The surface this antibody covers on the Escherichia coli glucitol operon activator protein is a patchwork of helix, strand and loop, with hydrophobic side chains lying among charged ones.

Target sequence: MVSALITVAVIAWCAQLALGGWQISRFNRAFDTLCQQGRVGVGRSSGRFKPRVVVAIALDDQQRIVDTLFMKGLTVFARPQKIPAITGMHAGDLQPDVIFPHDPLSQNALSLALKLKRG

Starting Fv: VH: QVQLQQSGPRLVRPSQTLSLTCAISGDSINKPLVAWSWIRQSPSRGLEWLGRTYLLRRWVNDYAVSVKSRITVNPDTSRNQFTLQLNSVTPEDTALYYCARIELPVTPDDPLSEYWGQGTLVTVSS VL: QSALTQPASVSGSPGQSITISCTGTSSNIGRFDEISWYQQHPDKAPKVLLYEVSKRPSGVSSRFSGSKSGNTASLTISGLQAEDQADYHCSSLTSGYEYVFGGGTKLTVL

Computed backbone of the complex, before any changes:
């Protein structure tokens, strides 16, 4: 009885770690592709028990958006996505509240990405 | 329902300015993340994107390189319309001109919404 | 001299599937996902079928699907119908941050 419960808990814990690792690997591959295209600004927004939001933008020498990375979710099943519609727009003209009108976490992540603080 | 109504002259002499107007009903031009666009079509060149204007922090214009020195696209919020001006036209500017309203989907869940005007055939000839 | 190359014509029989190609360069289709397909019947304005490579607007049949590989985007129409007879245009964003179109493909339903 007790050994079976411990075995199930260990299997569940290992599965959670593997799913988390797989999600990080998918993000890193998408991010590497983004970094090959220009200067990258990254913004992250999270809170206790709130969806994690990551926004990354790649900029050319004219401060135009060449590619994007957007990921939002509470779980390890969230996947990276793109925002193709803003490609070609000037970063200085973007307003986070216009891009994400009812999503404060995404607004904050985009705002941080626009500051272009790349480690 | 959104409708785009085009107006303007159908004959323009070379070296003059081509001016077309696109009036919007069922929606407001003063709406962010909507690209108010001009596209033309001719037998020799097919479809050509000319430019757009859209509202972010300010009204922003993007123009095709081939016409960038001659084109202006202006929103008119008081009349709920937008205009195309193309300077110094030549017979090669003869085409069927379309205006279009293209809503820009910025999140994965936003569907594209796209409306086109009826088209205005503009002939540039002496 | 279209920036994107499409076949001049394609034909198919009702019920068949056909694919229209749109070949560009690493400066347009190979770089950006802002790729659209338009259907145009005679004397009418173009109508968007697909955007962002493969997304369908509301009201567009699931018979229309899209993909890209390398510098080539593809439109696939399954279950051909007589009303699918039209001109089809592809478009893509370019590195110059303008949009370019293919020369168009005339689809004939036999």
């Amino acid at each position: 009885m007790v050994s079976a419960l411990i075995t199930v808990a260990v299997i569940a814990w290992c599965a959670q770690l593997a799913l988390g690792g797989w999600q990080i690997s998918r993000f890193n591959r998408a991010f590497d592709t983004l970094c090959q295209q220009g200067r990258v600004g990254v913004g992250r927004s999270s809170g206790r028990f709130k969806p994690r939001v990551v926004v990354a933008i790649a900029l050319d020498d004219q401060q135009r958006i060449v590619d994007t990375l957007f990921m939002k979710g509470l779980t390890v099943f969230a996947r990276p996505q793109k925002i193709p519609a803003i490609t070609g727009m000037h970063a200085g003209d973007l307003q986070p509240d216009v891009i994400f009108p009812h999503d404060p976490l995404s607004q904050n992540a985009l705002s941080l990405a626009l500051k272009l603080k790349r480690g | 329902q959104v409708q785009l109504q085009q107006s303007g002259p159908r004959l323009v002499r070379p070296s003059q300015t081509l001016s077309l107007t696109c009036a919007i009903s069922g929606d407001s031009i003063n709406k962010p993340l909507v690209a108010w666009s001009w596209i033309r079509q001719s037998p020799s060149r097919g479809l050509e994107w000319l430019g757009r204007t859209y509202l972010l922090r300010r009204w922003v214009n993007d123009y095709a390189v081939s016409v960038k020195s001659r084109i202006t696209v202006n929103p008119d919020t008081s009349r709920n319309q937008f205009t195309l001006q193309l300077n110094s036209v030549t017979p090669e500017d003869t085409a069927l001109y379309y205006c279009a309203r293209i809503e820009l989907p910025v999140t994965p869940d936003d569907p594209l919404s796209e409306y086109w005007g009826q088209g205005t055939l503009v002939t540039v000839s002496s | 001299q279209s920036a994107l190359t499409q076949p001049a014509s394609v034909s198919g029989s009702p019920g068949q599937s056909i694919t229209i190609s749109c070949t560009g360069t690493s400066s347009n289709i190979g770089r950006f996902d802002e790729i659209s397909w338009y259907q145009q019947h005679p004397d009418k304005a173009p109508k968007v079928l697909l955007y962002e490579v493969s997304k369908r607007p509301s009201g567009v049949s699931s018979r229309f699907s899209g993909s890209k590989s390398g510098n080539t985007a593809s439109l696939t129409i399954s279950g051909l119908q007589a009303e699918d007879q039209a001109d089809y245009h592809c478009s893509s964003l370019t590195s110059g941050y303008e949009y370019v179109f293919g020369g168009g493909t005339k689809l004939t339903v036999l």

Numbering runs sequentially along each chain rather than following an antibody scheme. Binder residues carry the prefix VH or VL, and all others belong to the target. Every structure and effect on binding described here is computed, not measured.

At the start, CDR-H2 gathers around D93, CDR-H1 rests on V98 and I99, and CDR-H3 reaches F70, Q81, A85, I99 and F100. Framework residue VH D62 forms a salt bridge with R64, while VL Y97 hydrogen-bonds to D60. Each variant is built on, and compared with, the best design so far, called the current lead.

The first variant pairs VH L33Y in CDR-H1 with VH R58S in CDR-H2, and scores far below the starting design. The leucine lay against V98 and I99, and the arginine formed a salt bridge with D93. Crowding or the lost charge could be responsible, but the new complex cannot be modelled reliably.

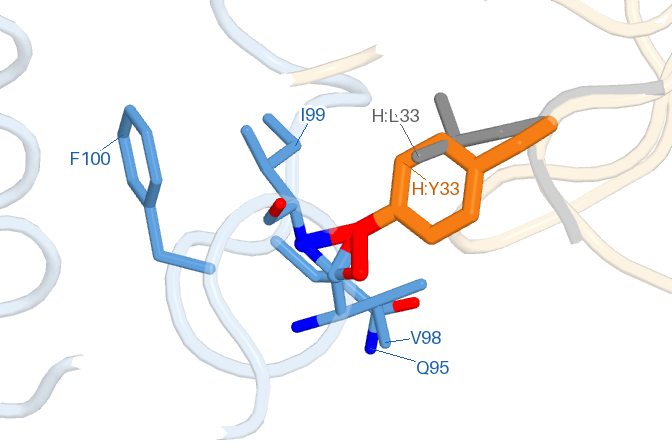
VH L33Y near V98 and I99, with the old side chain gray, the new one orange and target residues blue. Each close-up shows one of several predicted models, with close polar atoms joined by dashes; only those that persist from model to model count as bonds in the text.

VH L56Q, VH S113K and VL F32Y together score below the current lead. In CDR-H2, glutamine trades contact with D93 for M89 and a hydrogen bond to the Q95 backbone. In CDR-L1, tyrosine gives up the phenylalanine's packing on T87 and only grazes V66, while the CDR-H3 lysine makes no lasting contact. VH L33 also leaves V98 and I99, so lost packing may outweigh the added hydrogen bonding.

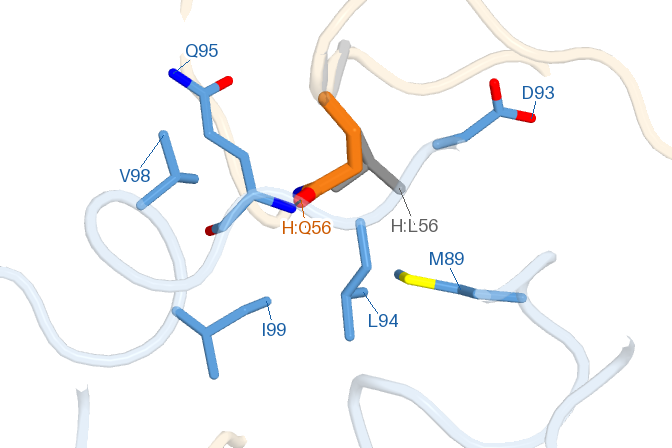
VH L56Q among M89, D93 and Q95.

With VH L56V and VH R57M, the design scores about level with the current lead and is set aside. Valine sits on M89 instead of D93. Methionine still touches Q95 but lacks the arginine's hydrogen bonds along G92 to Q95. New CDR-H3 packing on P84 may compensate.

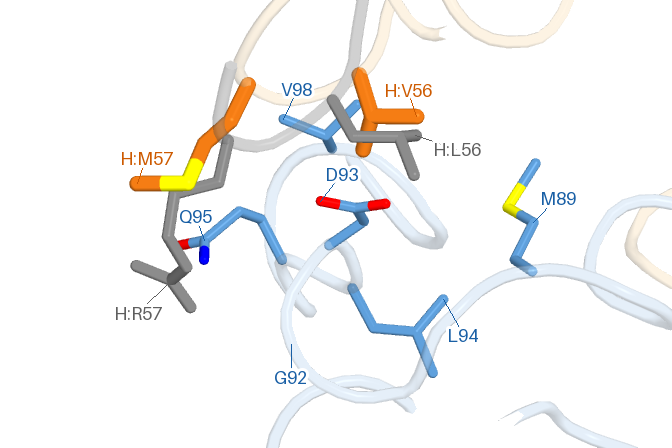
VH L56V and VH R57M beside M89, D93 and Q95.

Combining VH R57Q with VH T107L gives a variant that scores above the current lead, and both substitutions are carried forward. Glutamine retains only the packing on Q95. In CDR-H3, threonine touched F100, whereas leucine lies against F70. A larger hydrophobic side chain on an aromatic ring is a plausible source of the gain, though neither change is tested alone.

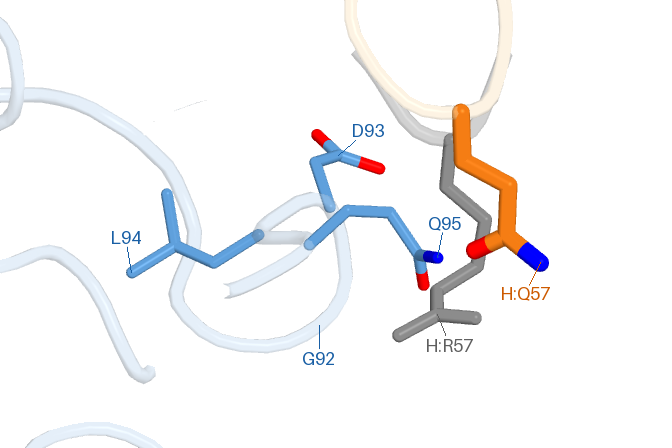
VH R57Q alongside G92, D93, L94 and Q95.

VH P105W, alone in CDR-H3, scores far below the current lead. The proline's backbone was hydrogen-bonded to that of A85, and with tryptophan no dependable placement of the binder emerges. Such a close approach probably leaves little room for bulk, or relies on proline to shape the loop.

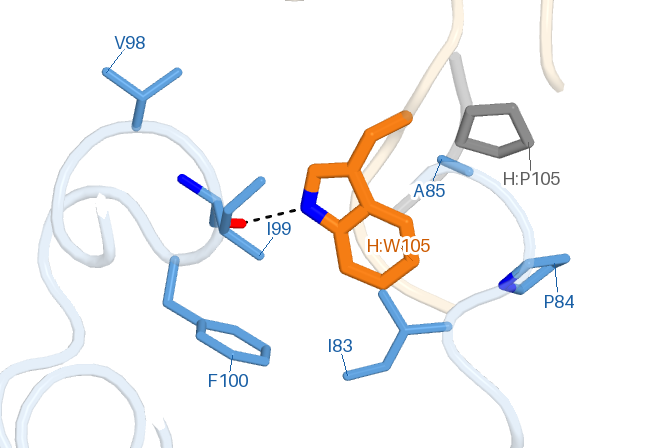
VH P105W near P84 and A85.

The pair VH L104Q and VL E34I scores much like the current lead, which stays. Glutamine in CDR-H3 rests on A85 as leucine did, and isoleucine in CDR-L1 firms up a glancing contact with T87. Elsewhere, gains at M89 and D93 may be offset by losses at K82, P84 and V66.

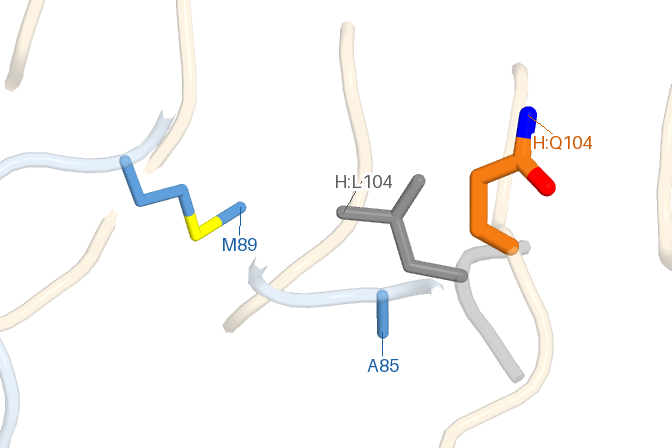
VH L104Q with A85 and M89.

Next come VH L56Q, VH Q57R and VL N28D, which score above the current lead and are all kept. Glutamine gives up the leucine's contacts with M89 and D93, stays on L94 and hydrogen-bonds to the Q95 backbone. The restored arginine residue bonds to the backbones of D93 and L94. VL position 28, in CDR-L1, has no steady contact before or after, so recognition of the target's main chain is the likelier explanation. VH L56Q also appeared in a lower-scoring combination, a reminder that accompanying changes matter.

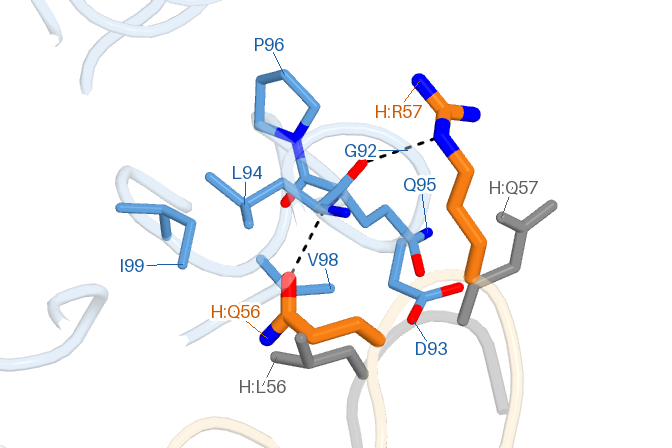
VH L56Q and VH Q57R along D93, L94 and Q95.

A variant carrying VH P32Y, VH P105L and VH D110E scores below the current lead. Tyrosine in CDR-H1 keeps the contact with V98, leucine keeps the A85 backbone bond and adds P84, and the acidic CDR-H3 position remains unengaged. The contacts do not explain the drop, though removing prolines may loosen the loops.

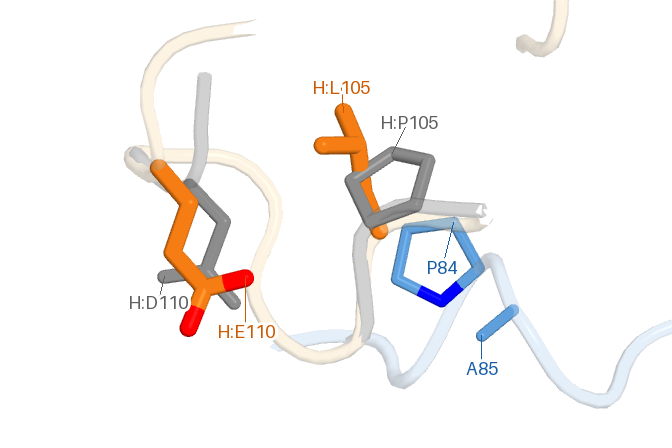
VH P105L and VH D110E, shown with P84 and A85.

On its own, VH R58T scores below the current lead. Threonine, short and uncharged, cannot replace the salt bridge to D93, and neighbouring VH R57 loses its bonds to the D93 and L94 backbones. The bridge therefore seems to position the loop as well as match the target's charge.

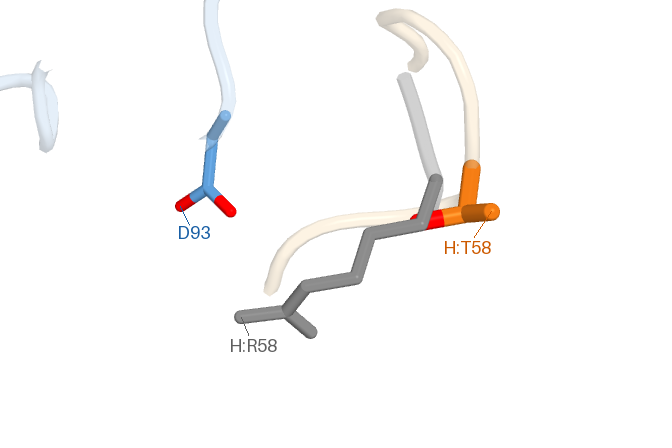
VH R58T with D93.

The single substitution VH P108L scores slightly above the current lead and is retained. This CDR-H3 residue shifts from Q81 and K82 onto P84, whose nonpolar ring is presumably a suitable partner for leucine.

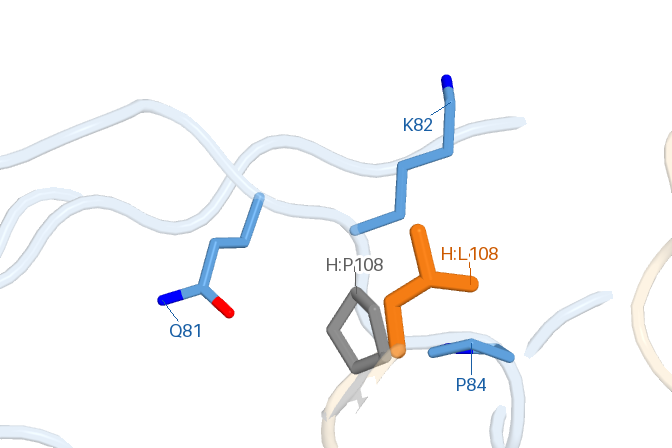
VH P108L beside Q81, K82 and P84.

When VH Q56S, VL F32H and VL E34W are combined, the result scores below the current lead. Serine bonds to the backbone of D93 instead of Q95, and histidine loses the phenylalanine's packing on V66 and T87. Tryptophan settles onto P84 and T87, but CDR-H3 contacts with A85 and I99 disappear. Any of these shifts could contribute.

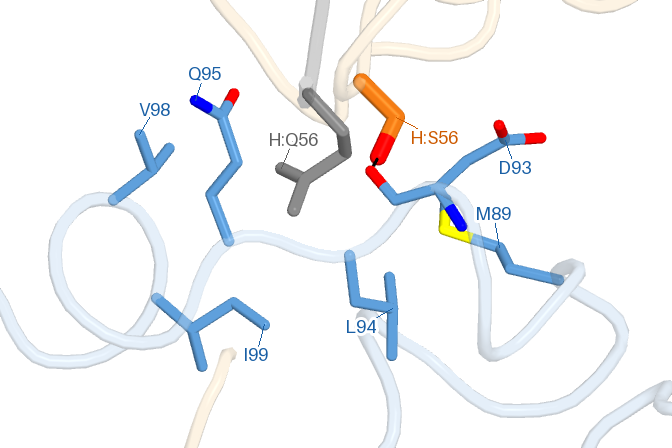
VH Q56S near D93, L94 and Q95.

VH L107E, VH L108P and VL K55Q score roughly even with the current lead and are not adopted. Glutamate merely brushes F70, where leucine packed, while the restored proline holds on to P84. The CDR-L2 position makes no steady contact either way. New packing by VH Q56 on I99 and VH P105 on P84 may cover the loss, so the F70 contact appears dispensable here.

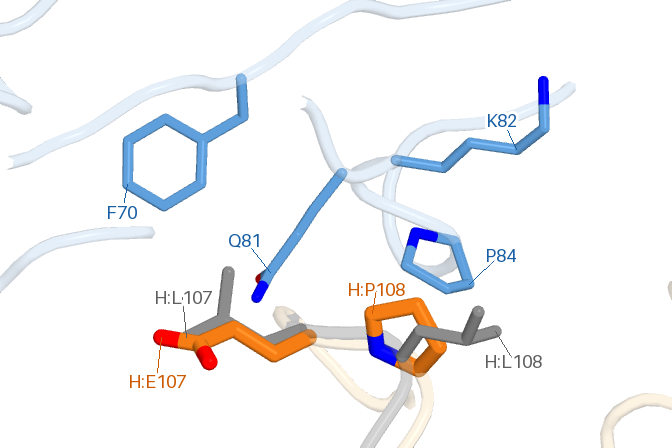
VH L107E and VH L108P with F70, Q81, K82 and P84.

Another variant, with VH Q56L, VH V60L and VH L107E, scores far below the current lead. Both new CDR-H2 leucines touch D93, and glutamate lies on F100 rather than F70. Gone are the glutamine's bond to Q95, the backbone bond from VH R57 to D93, and the salt bridge from VH D62 to R64. Since VH L107E was tolerated in the previous variant, disruption around CDR-H2 is the more probable cause.

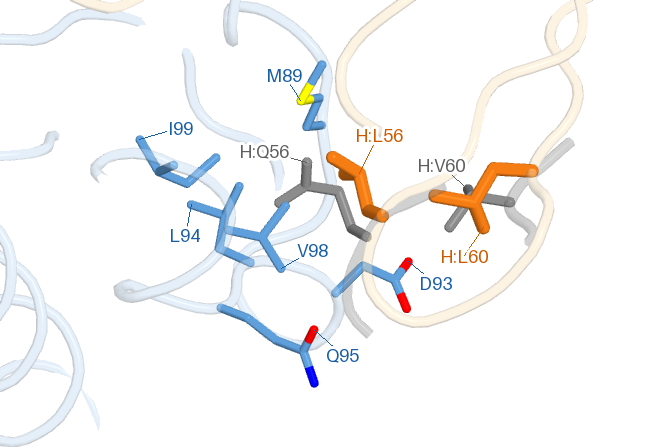
VH Q56L and VH V60L near M89, D93 and Q95.

Together, VH Q56G and VH L108P score far below the current lead. Glycine has no side chain to meet L94 or bond to Q95, and may make the loop more flexible. Proline contacts Q81 instead of P84, and VH L107 leaves F70. Exchanging proline and leucine at VH 108 made only a slight difference alone, which points toward the glycine.

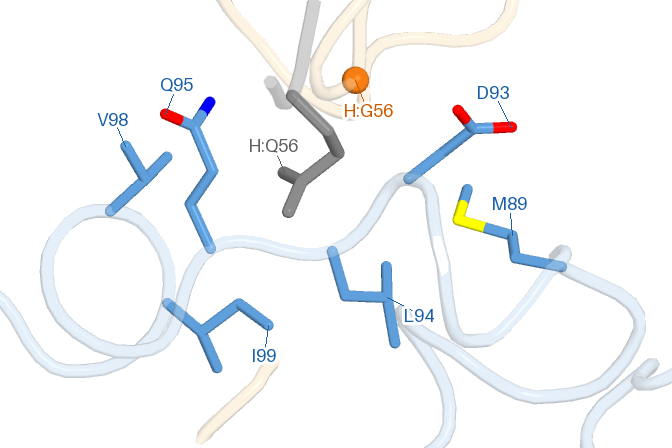
VH Q56G beside D93, L94 and Q95.

Pairing VH R57T with VL Y97Q yields a design that scores far below the current lead. The arginine ran along D93 to Q95, while the CDR-L3 tyrosine bonded to D60 and lay across R64, V66 and G88. Smaller side chains may weaken both patches at once, but the modelled complex is too uncertain to tell.

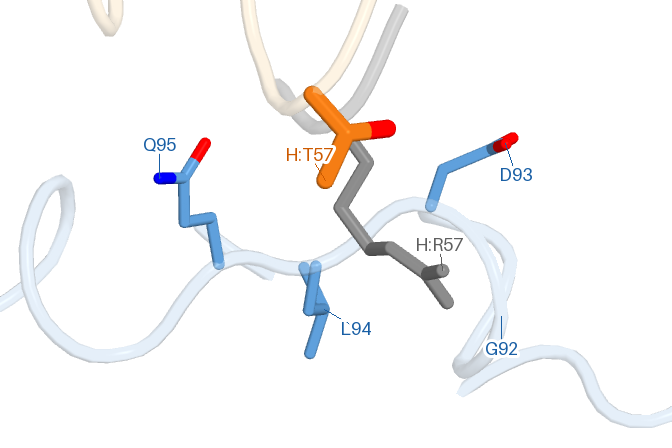
VH R57T with G92, D93, L94 and Q95.

VH P32N, VH R57N and VL R31T, taken together, score far below the current lead. They replace residues that respectively touched V98, followed D93 to Q95, and hydrogen-bonded to Q37 from CDR-L1. No trustworthy binding arrangement is predicted, so their effects cannot be separated.

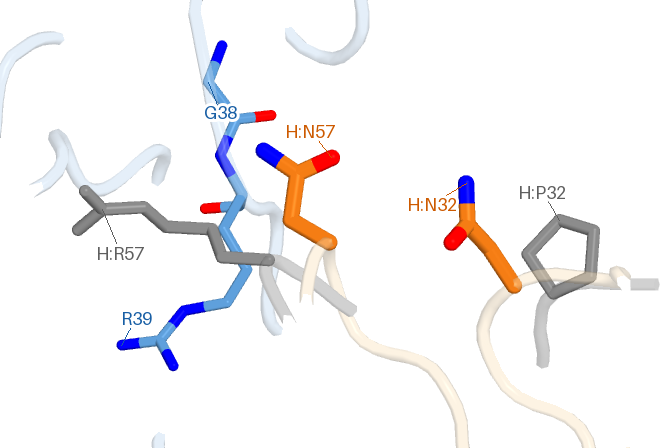
VH R57N and VH P32N near G38 and R39, with the old binder laid onto the new pose.

The best design overall carries VH L56Q, VH T107L, VH P108L and VL N28D, with VH R57 back as it began. It scores far above the starting design, and its interface is predicted with confidence.

Final Fv: VH: QVQLQQSGPRLVRPSQTLSLTCAISGDSINKPLVAWSWIRQSPSRGLEWLGRTYLQRRWVNDYAVSVKSRITVNPDTSRNQFTLQLNSVTPEDTALYYCARIELPVLLDDPLSEYWGQGTLVTVSS VL: QSALTQPASVSGSPGQSITISCTGTSSDIGRFDEISWYQQHPDKAPKVLLYEVSKRPSGVSSRFSGSKSGNTASLTISGLQAEDQADYHCSSLTSGYEYVFGGGTKLTVL

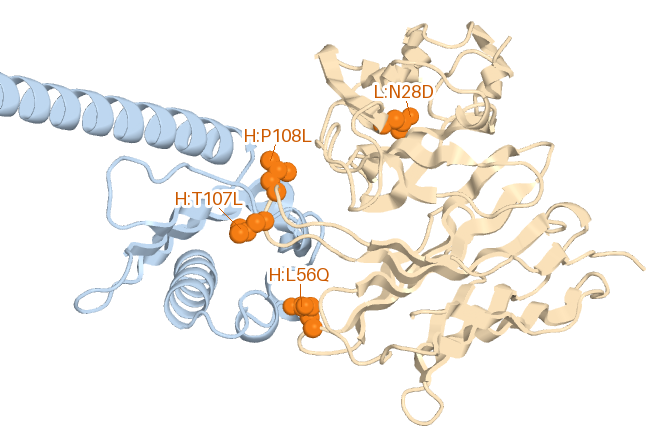
The final complex, with the target pale blue, the binder pale orange and side chains that differ from the start as orange spheres.

The predictions favor a binder that meets D93 to Q95 with a polar CDR-H2: glutamine at VH 56 to reach the backbone, arginine at VH 57 to lie along it, and arginine at VH 58 to pair with D93. Methionine and glutamine, also long, seem tolerated at VH 57. In CDR-H3 they favor proline at VH 105 against A85, valine at VH 106 on I99 and F100, and leucines at VH 107 and VH 108 on F70 and P84, although the leucines appear more negotiable. Around these sit nonpolar VH P32 and VH L33 on V98 and I99, acidic VH D62 opposite R64, and aromatic VL F32 and VL Y97 over V66, T87 and G88.

The clearest things to avoid, each shown by a lone substitution, are tryptophan at VH 105 and loss of the arginine at VH 58. Combined substitutions also argue, less firmly, against glycine or serine at VH 56, short polar side chains at VH 57, and disturbing the VL aromatic contacts.